# Nanobody variants against a response regulatory domain-containing protein

Target, a response regulatory domain-containing protein: MLKIFLVDDSGLVRRRLSALISALAGVVIVGESEEADTALACIHMTRADLVIVDPHLAGGNGMEIVESLARATPPVLTMVLTNHSGPAFRAACRRAGAGYFFDKTCEYELARDTIERLANGSTDKYAAEPTPCEPA

Starting nanobody, numbered sequentially: QVQLVESGGGLVQAGGSLRLSCAASRSAVSIFLIGWYRQAPGKQRELVADILRSGDAKYADSVKGRFTIARDNAKNTAYLQMNSLKPEDTAVYYCNAWVSGSSIEELWGQGTQVTVSS

Backbone model:
Amino acid sequence: MLKIFLVDDSGLVRRRLSALISALAGVVIVGESEEADTALACIHMTRADLVIVDPHLAGGNGMEIVESLARATPPVLTMVLTNHSGPAFRAACRRAGAGYFFDKTCEYELARDTIERLANGSTDKYAAEPTPCEPA
Amino acid sequence: QVQLVESGGGLVQAGGSLRLSCAASRSAVSIFLIGWYRQAPGKQRELVADILRSGDAKYADSVKGRFTIARDNAKNTAYLQMNSLKPEDTAVYYCNAWVSGSSIEELWGQGTQVTVSS
Repeated sequence: MLKIFLVDDSGLVRRRLSALISALAGVVIVGESEEADTALACIHMTRADLVIVDPHLAGGNGMEIVESLARATPPVLTMVLTNHSGPAFRAACRRAGAGYFFDKTCEYELARDTIERLANGSTDKYAAEPTPCEPA
Repeated sequence: QVQLVESGGGLVQAGGSLRLSCAASRSAVSIFLIGWYRQAPGKQRELVADILRSGDAKYADSVKGRFTIARDNAKNTAYLQMNSLKPEDTAVYYCNAWVSGSSIEELWGQGTQVTVSS
């Protein structure tokens, strides 16, 4: 069972993610948080395998989650899912230790496919650099 | 509004040293990544060095062993110590930071000229 923790301040986004994730075999949502303040403790208590995080949280400090999890012993895998998907921000998130990055306005299916692959034990390949939604 | 305040730079002979600094104008923001890019005339802007809040630093290959980046999180300030300067280090150096407050923002400094004469 891949244990997933959700961090996003949008109830709509969390409901959509829960619906997508609940359709997958081998995954379970072990917790949710709207705030960075308590998210790290809850993530560790639930022993989450994957944290799906939008760093743009009301109240700030969402990047602290990505940074802290990358430095944990053992590191906790993060997937950034956000509608602020420009190339510079993607690079900054990867520099901070994010394992995956997806645009939550148009890349939910890519995020789902990645979660499904992780639930099957495939962790080392990553076409995790998806094309932005905008036609550019 | 958060702004980056840069200092340092100038003219120096080859083999010399300079120290750049870059500070956020407000202490209420959290800088998770800060560093410098540089742009020489006719060349693309390139990363020189950056440093995470944790102290984990990354350097361009061309400056490894000569430049050292450090940060003081209490002051929201980063420092780039540039030693053994070469004429090819001549460029405008731009501070770049990613800050987390009520929103996440990318900030750029105005740039500081570094000129290394032979």

All structures and changes in binding described here were predicted, not measured.

1. The first variant put Leu52→Ile, Asp56→Glu and Glu106→Asp into the starting nanobody, the initial reference. Leu52 had rested against target Arg95 and Ala96, Asp56 had salt-bridged and hydrogen-bonded to Arg95, and Glu106 had grazed Ala88. With these swaps, predicted affinity fell. No reliable binding mode emerged, perhaps because altered branching and reach disturbed the fit around Arg95.

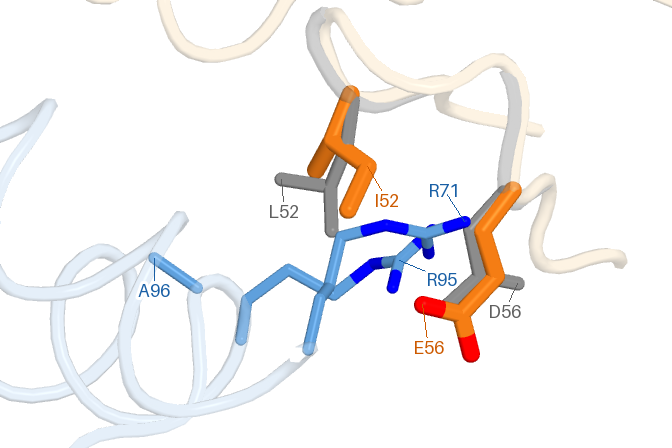
Leu52→Ile and Asp56→Glu on the reference pose near target Arg71, Arg95 and Ala96, with old side chains gray, new ones orange and target residues blue. These views use one predicted model apiece and draw its polar contacts as dashes; a bond that most other predictions lack is treated as absent in the text.

2. Ser100→Asn changed a CDR3 residue that had brushed target Asn61. Its modelled effect was to weaken binding greatly. The nanobody could not be placed with confidence, and the serine's slight contact did not explain the loss.

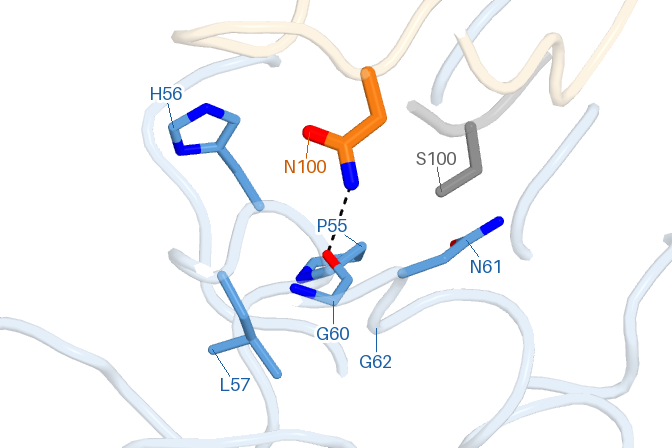
Ser100→Asn near target His56, Gly60, Asn61 and Gly62.

3. Leu33→Phe, Leu52→Phe and Gly101→Asp came together. The leucines had covered target Ala92, Arg95 and Ala96, while Gly101 had skimmed Gly60 and Asn61. The combination seemed very unfavorable to predicted binding. Its pose was uncertain; the rings may have crowded the target helix, though no swap was tested alone.

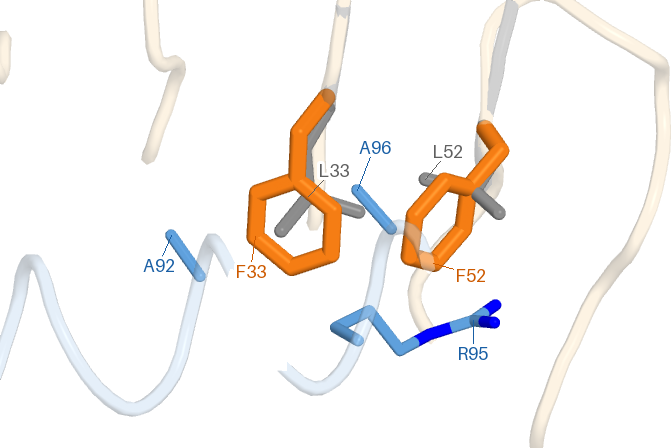
Leu52→Phe and Leu33→Phe on the reference pose, with target Ala92, Arg95 and Ala96.

4. This variant combined Phe32→Leu, Arg53→Leu and Ser102→Ile. Phe32 had lain against target Met63 and Ala92, Arg53 had paired with Glu67, and Ser102 had lacked a steady partner. It was predicted to be a much weaker hit than the reference. No dependable complex formed, possibly reflecting the loss of the aromatic ring, the positive charge or both.

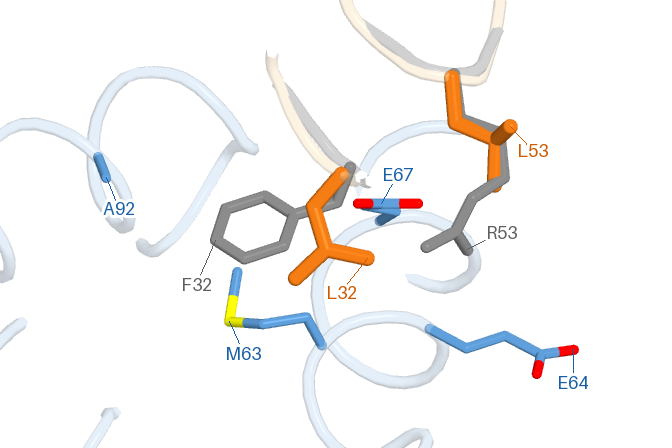
Phe32→Leu and Arg53→Leu on the reference pose, with target Met63, Glu64, Glu67 and Ala92.

5. Asp50→Ser replaced a CDR2 residue that had pressed against target Arg95 in a salt bridge. Once it was introduced, the nanobody became a far tighter predicted binder and the new reference. Ser50 hydrogen-bonded to Arg95, including a backbone bond, while binder Ser54 lost its packing against target Arg71. Since binder Asp56 already paired with Arg95, a small hydroxyl probably fitted better than a second carboxylate, which is costly to bury.

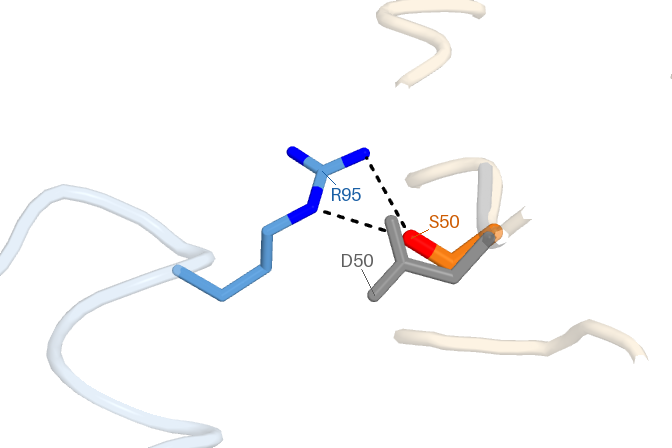
Asp50→Ser beside target Arg95.

6. Arg53→Tyr altered a CDR2 residue that now lay along target Glu64 and Glu67, salt-bridging both. With tyrosine introduced, computed affinity fell sharply. No trustworthy pose remained, most likely because a neutral ring could not replace the charge pairing with this acidic patch.

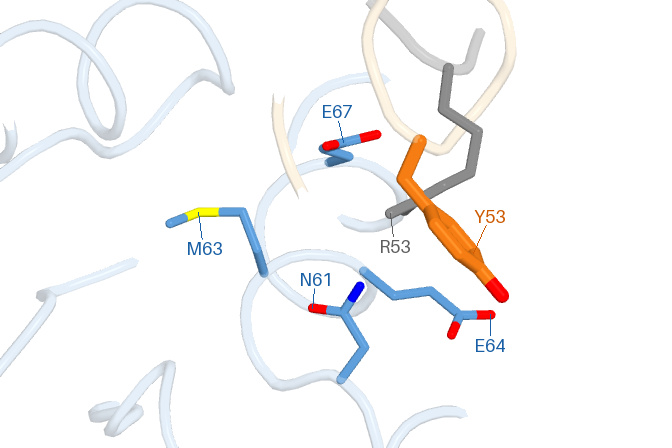
Arg53→Tyr near target Asn61, Met63, Glu64 and Glu67.

7. Leu52→Pro changed the CDR2 leucine that sat against target Arg95 and Ala96. What it did to predicted binding was weaken it severely. The binding mode was unresolved. Proline restricts the backbone and has less reach, so it may have both bent the loop and removed packing.

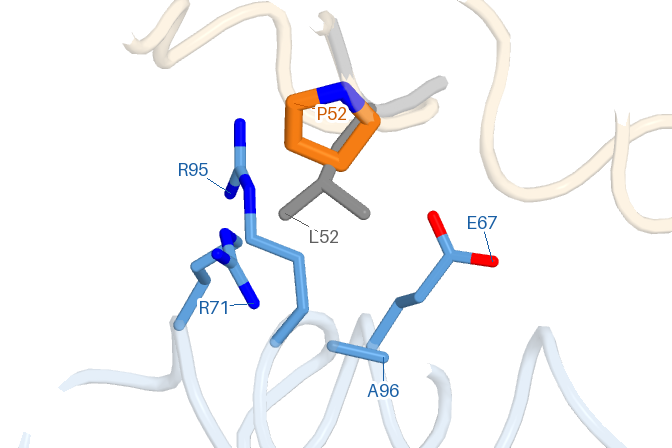
Leu52→Pro on the reference pose, with target Glu67, Arg71, Arg95 and Ala96.

8. Ala57→Leu enlarged a CDR2 residue that had only grazed target Arg95. In the reference, this swap appeared strongly unfavorable to modelled binding. The nanobody took a different pose, in which Leu57 had no steady target partner. The added bulk may have been incompatible with the earlier arrangement.

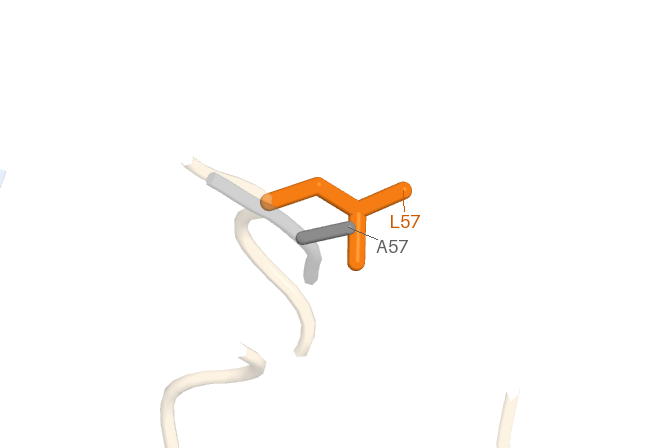
Ala57→Leu, with the reference nanobody laid onto the variant's pose.

9. Arg53→Tyr, Lys58→Glu and Ile104→Leu were combined. Arg53 had bridged target Glu64 and Glu67, Lys58 had leaned on the like-charged Arg95, and Ile104 had nestled against Pro55, His56 and Phe89. The variant was a far weaker predicted hit than the reference. Its contacts could not be assigned reliably. Tyr53 had been damaging alone and could have masked any benefit of an acid near Arg95.

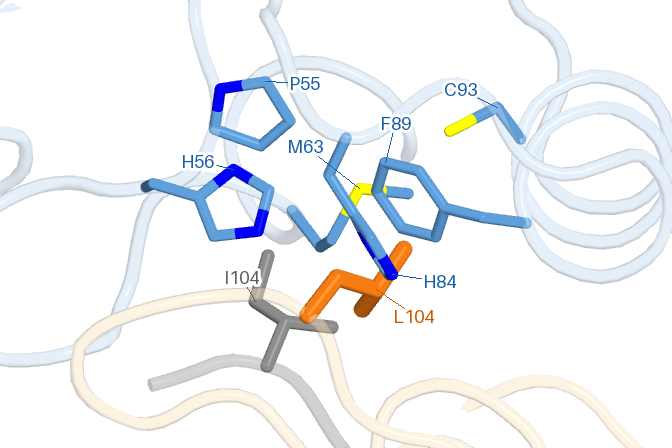
Ile104→Leu on the reference pose, with target Pro55, His56, Met63 and Phe89.

10. Ile104→His changed only the CDR3 residue lodged against target Pro55, His56 and Phe89. Once it was introduced, the nanobody became a much weaker binder in the prediction. No convincing pose was found, suggesting that a flat, polar ring suited this largely nonpolar patch poorly.

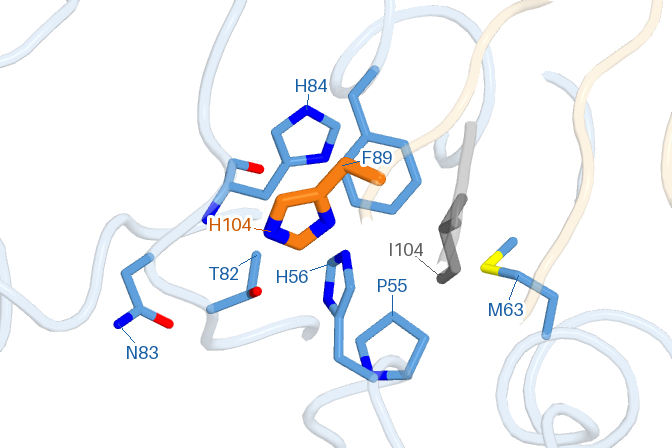
Ile104→His on the reference pose, with target Pro55, His56, His84 and Phe89.

11. Ser100→Asn was tried again, now alongside Ser50, where Ser100 had lightly touched target Gly60. With this swap, predicted affinity rose, and the variant became the reference. Asn100 lay against target Asn61 and Met63, made a backbone-to-backbone hydrogen bond with Asn61, and hydrogen-bonded to the backbones of Gly62 and Met63. Binder Ser102 gained contact with target Ala58, as did Ile104 with Met63, while Arg53 let go of Glu67. The amide probably suited the exposed backbone at the start of this helix. Only position 50 differed from variant 2, so the benefit apparently depended on Ser50.

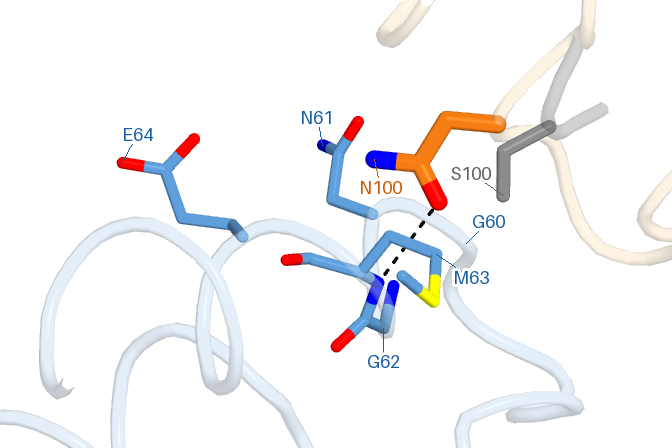
Ser100→Asn near target Gly60, Asn61, Gly62 and Met63.

12. Leu33→Lys, Leu52→Ala and Ile104→Leu came next. The leucines had covered target Ala92, Arg95 and Ala96, and Ile104 had met Pro55, His56, Met63 and Phe89. Together the swaps seemed highly unfavorable to computed binding. The pose was uncertain. A positive charge near Arg95 and lost nonpolar packing were plausible causes, but could not be separated.

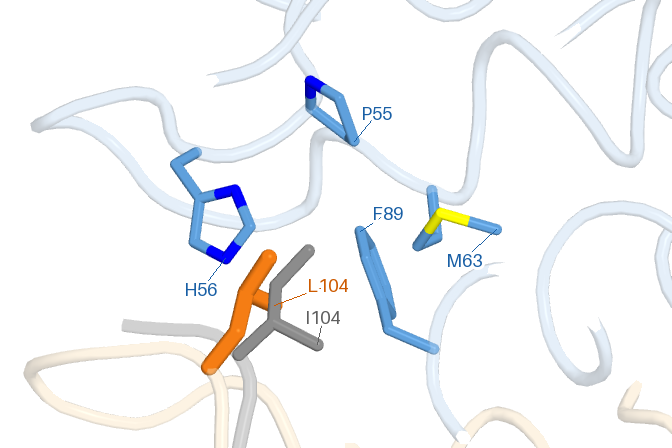
Ile104→Leu on the reference pose, beside target Pro55, His56, Met63 and Phe89.

13. Asn100→Tyr replaced the residue hydrogen-bonded to the target backbone from Asn61 to Met63. Its predicted effect was to weaken binding drastically. The nanobody had no clear placement; tyrosine was probably too large to reproduce the amide's close-range bonds.

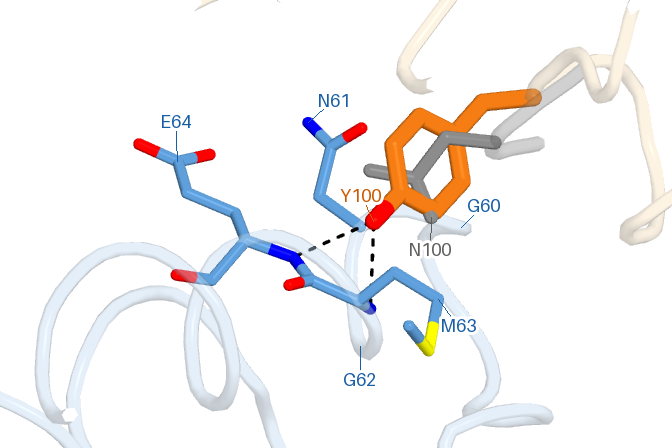
Asn100→Tyr near target Asn61, Gly62, Met63 and Glu64.

14. This variant carried Phe32→Trp, Lys58→Asn and Ser102→Met. Phe32 had contacted target Met63 and Ala92, Lys58 had touched Arg95, and Ser102 had met Ala58. It was modelled as a much weaker hit than the reference. No reliable interface emerged. Extra bulk at 32 or 102 may have interfered, though no single swap could be blamed.

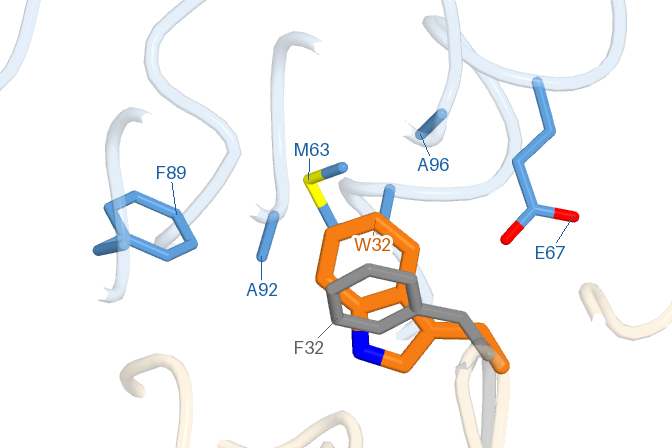
Phe32→Trp on the reference pose, with target Met63, Phe89 and Ala92.

15. Ser30→Arg lengthened a CDR1 residue that had skimmed target Asn61. Once it was introduced, the nanobody became a weaker predicted binder. Arg30 lay against target Asn61 and Glu64 and salt-bridged the latter, while binder Asn100 lost its backbone bond to Asn61. The new bridge may have offered too little to offset ordering a long side chain, as binder Arg53 already engaged Glu64.

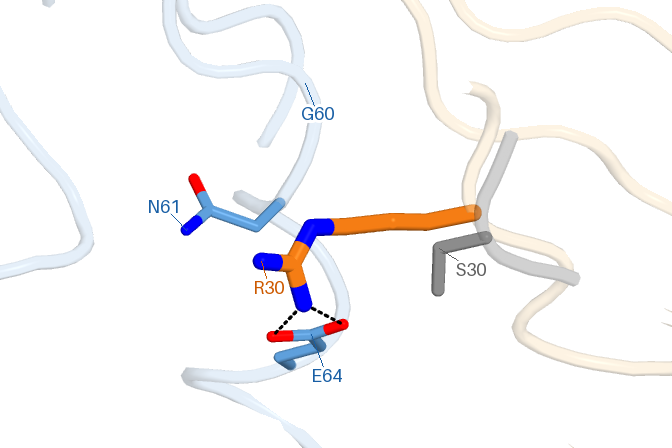
Ser30→Arg near target Gly60, Asn61 and Glu64.

16. Ala28→Ser in CDR1 accompanied Ser103→Arg and Glu105→Arg in CDR3. None of the old residues had touched the target steadily. With these swaps, predicted affinity rose, and all were kept. Arg103 only brushed target His56 and His84, and the other two had no steady contact. Binder Ser102 gained a backbone-to-backbone hydrogen bond with target Leu57, and Ile104 a backbone hydrogen bond with His56, while Asn100 lost its backbone bond to Asn61 and its packing against Met63. CDR3 may have settled more favorably, but no swap could be credited alone.

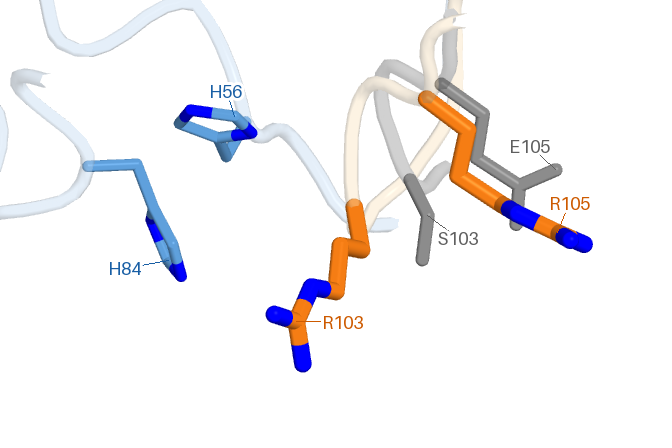
Ser103→Arg and Glu105→Arg with target His56 and His84.

The best design was variant 16, which carried Ala28→Ser, Asp50→Ser, Ser100→Asn, Ser103→Arg and Glu105→Arg. It had a confidently modelled interface and was predicted to bind far better than the start.

Final sequence: QVQLVESGGGLVQAGGSLRLSCAASRSSVSIFLIGWYRQAPGKQRELVASILRSGDAKYADSVKGRFTIARDNAKNTAYLQMNSLKPEDTAVYYCNAWVNGSRIRELWGQGTQVTVSS

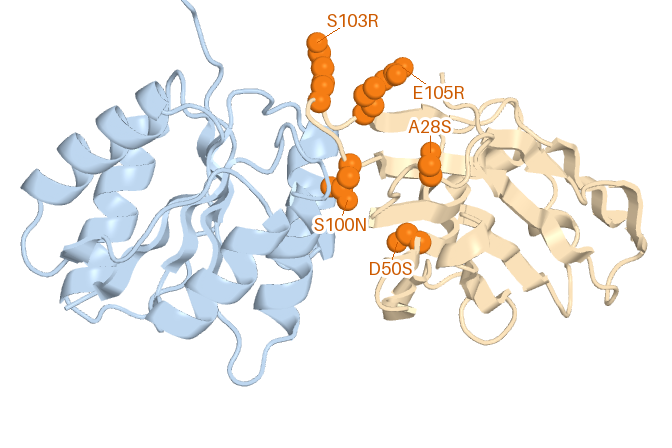
The final complex, with the target pale blue, the nanobody pale orange and side chains differing from the start as orange spheres.

The predictions favored a binder that surrounded target Arg95 with a small hydroxyl at 50, aspartate at 56 and leucines at 33 and 52. Binder Phe32, Trp98 and Ile104 supplied nonpolar cover for target Pro55, Met63, Phe89 and Ala92, although Trp98 was never varied. The acidic patch at target Glu64 and Glu67 favored arginine at binder position 53. The target backbone at Gly62 and Met63 favored asparagine at 100, but only with Ser50 present.

The predictions disfavored tyrosine at 53 or 100, proline at 52, leucine at 57, histidine at 104 and arginine at 30, despite its added salt bridge. Every variant altering Phe32 or Leu33 also fared much worse, though always with other swaps present. Overall, they favored keeping the nonpolar contacts intact and refining the hydrogen bonds around them.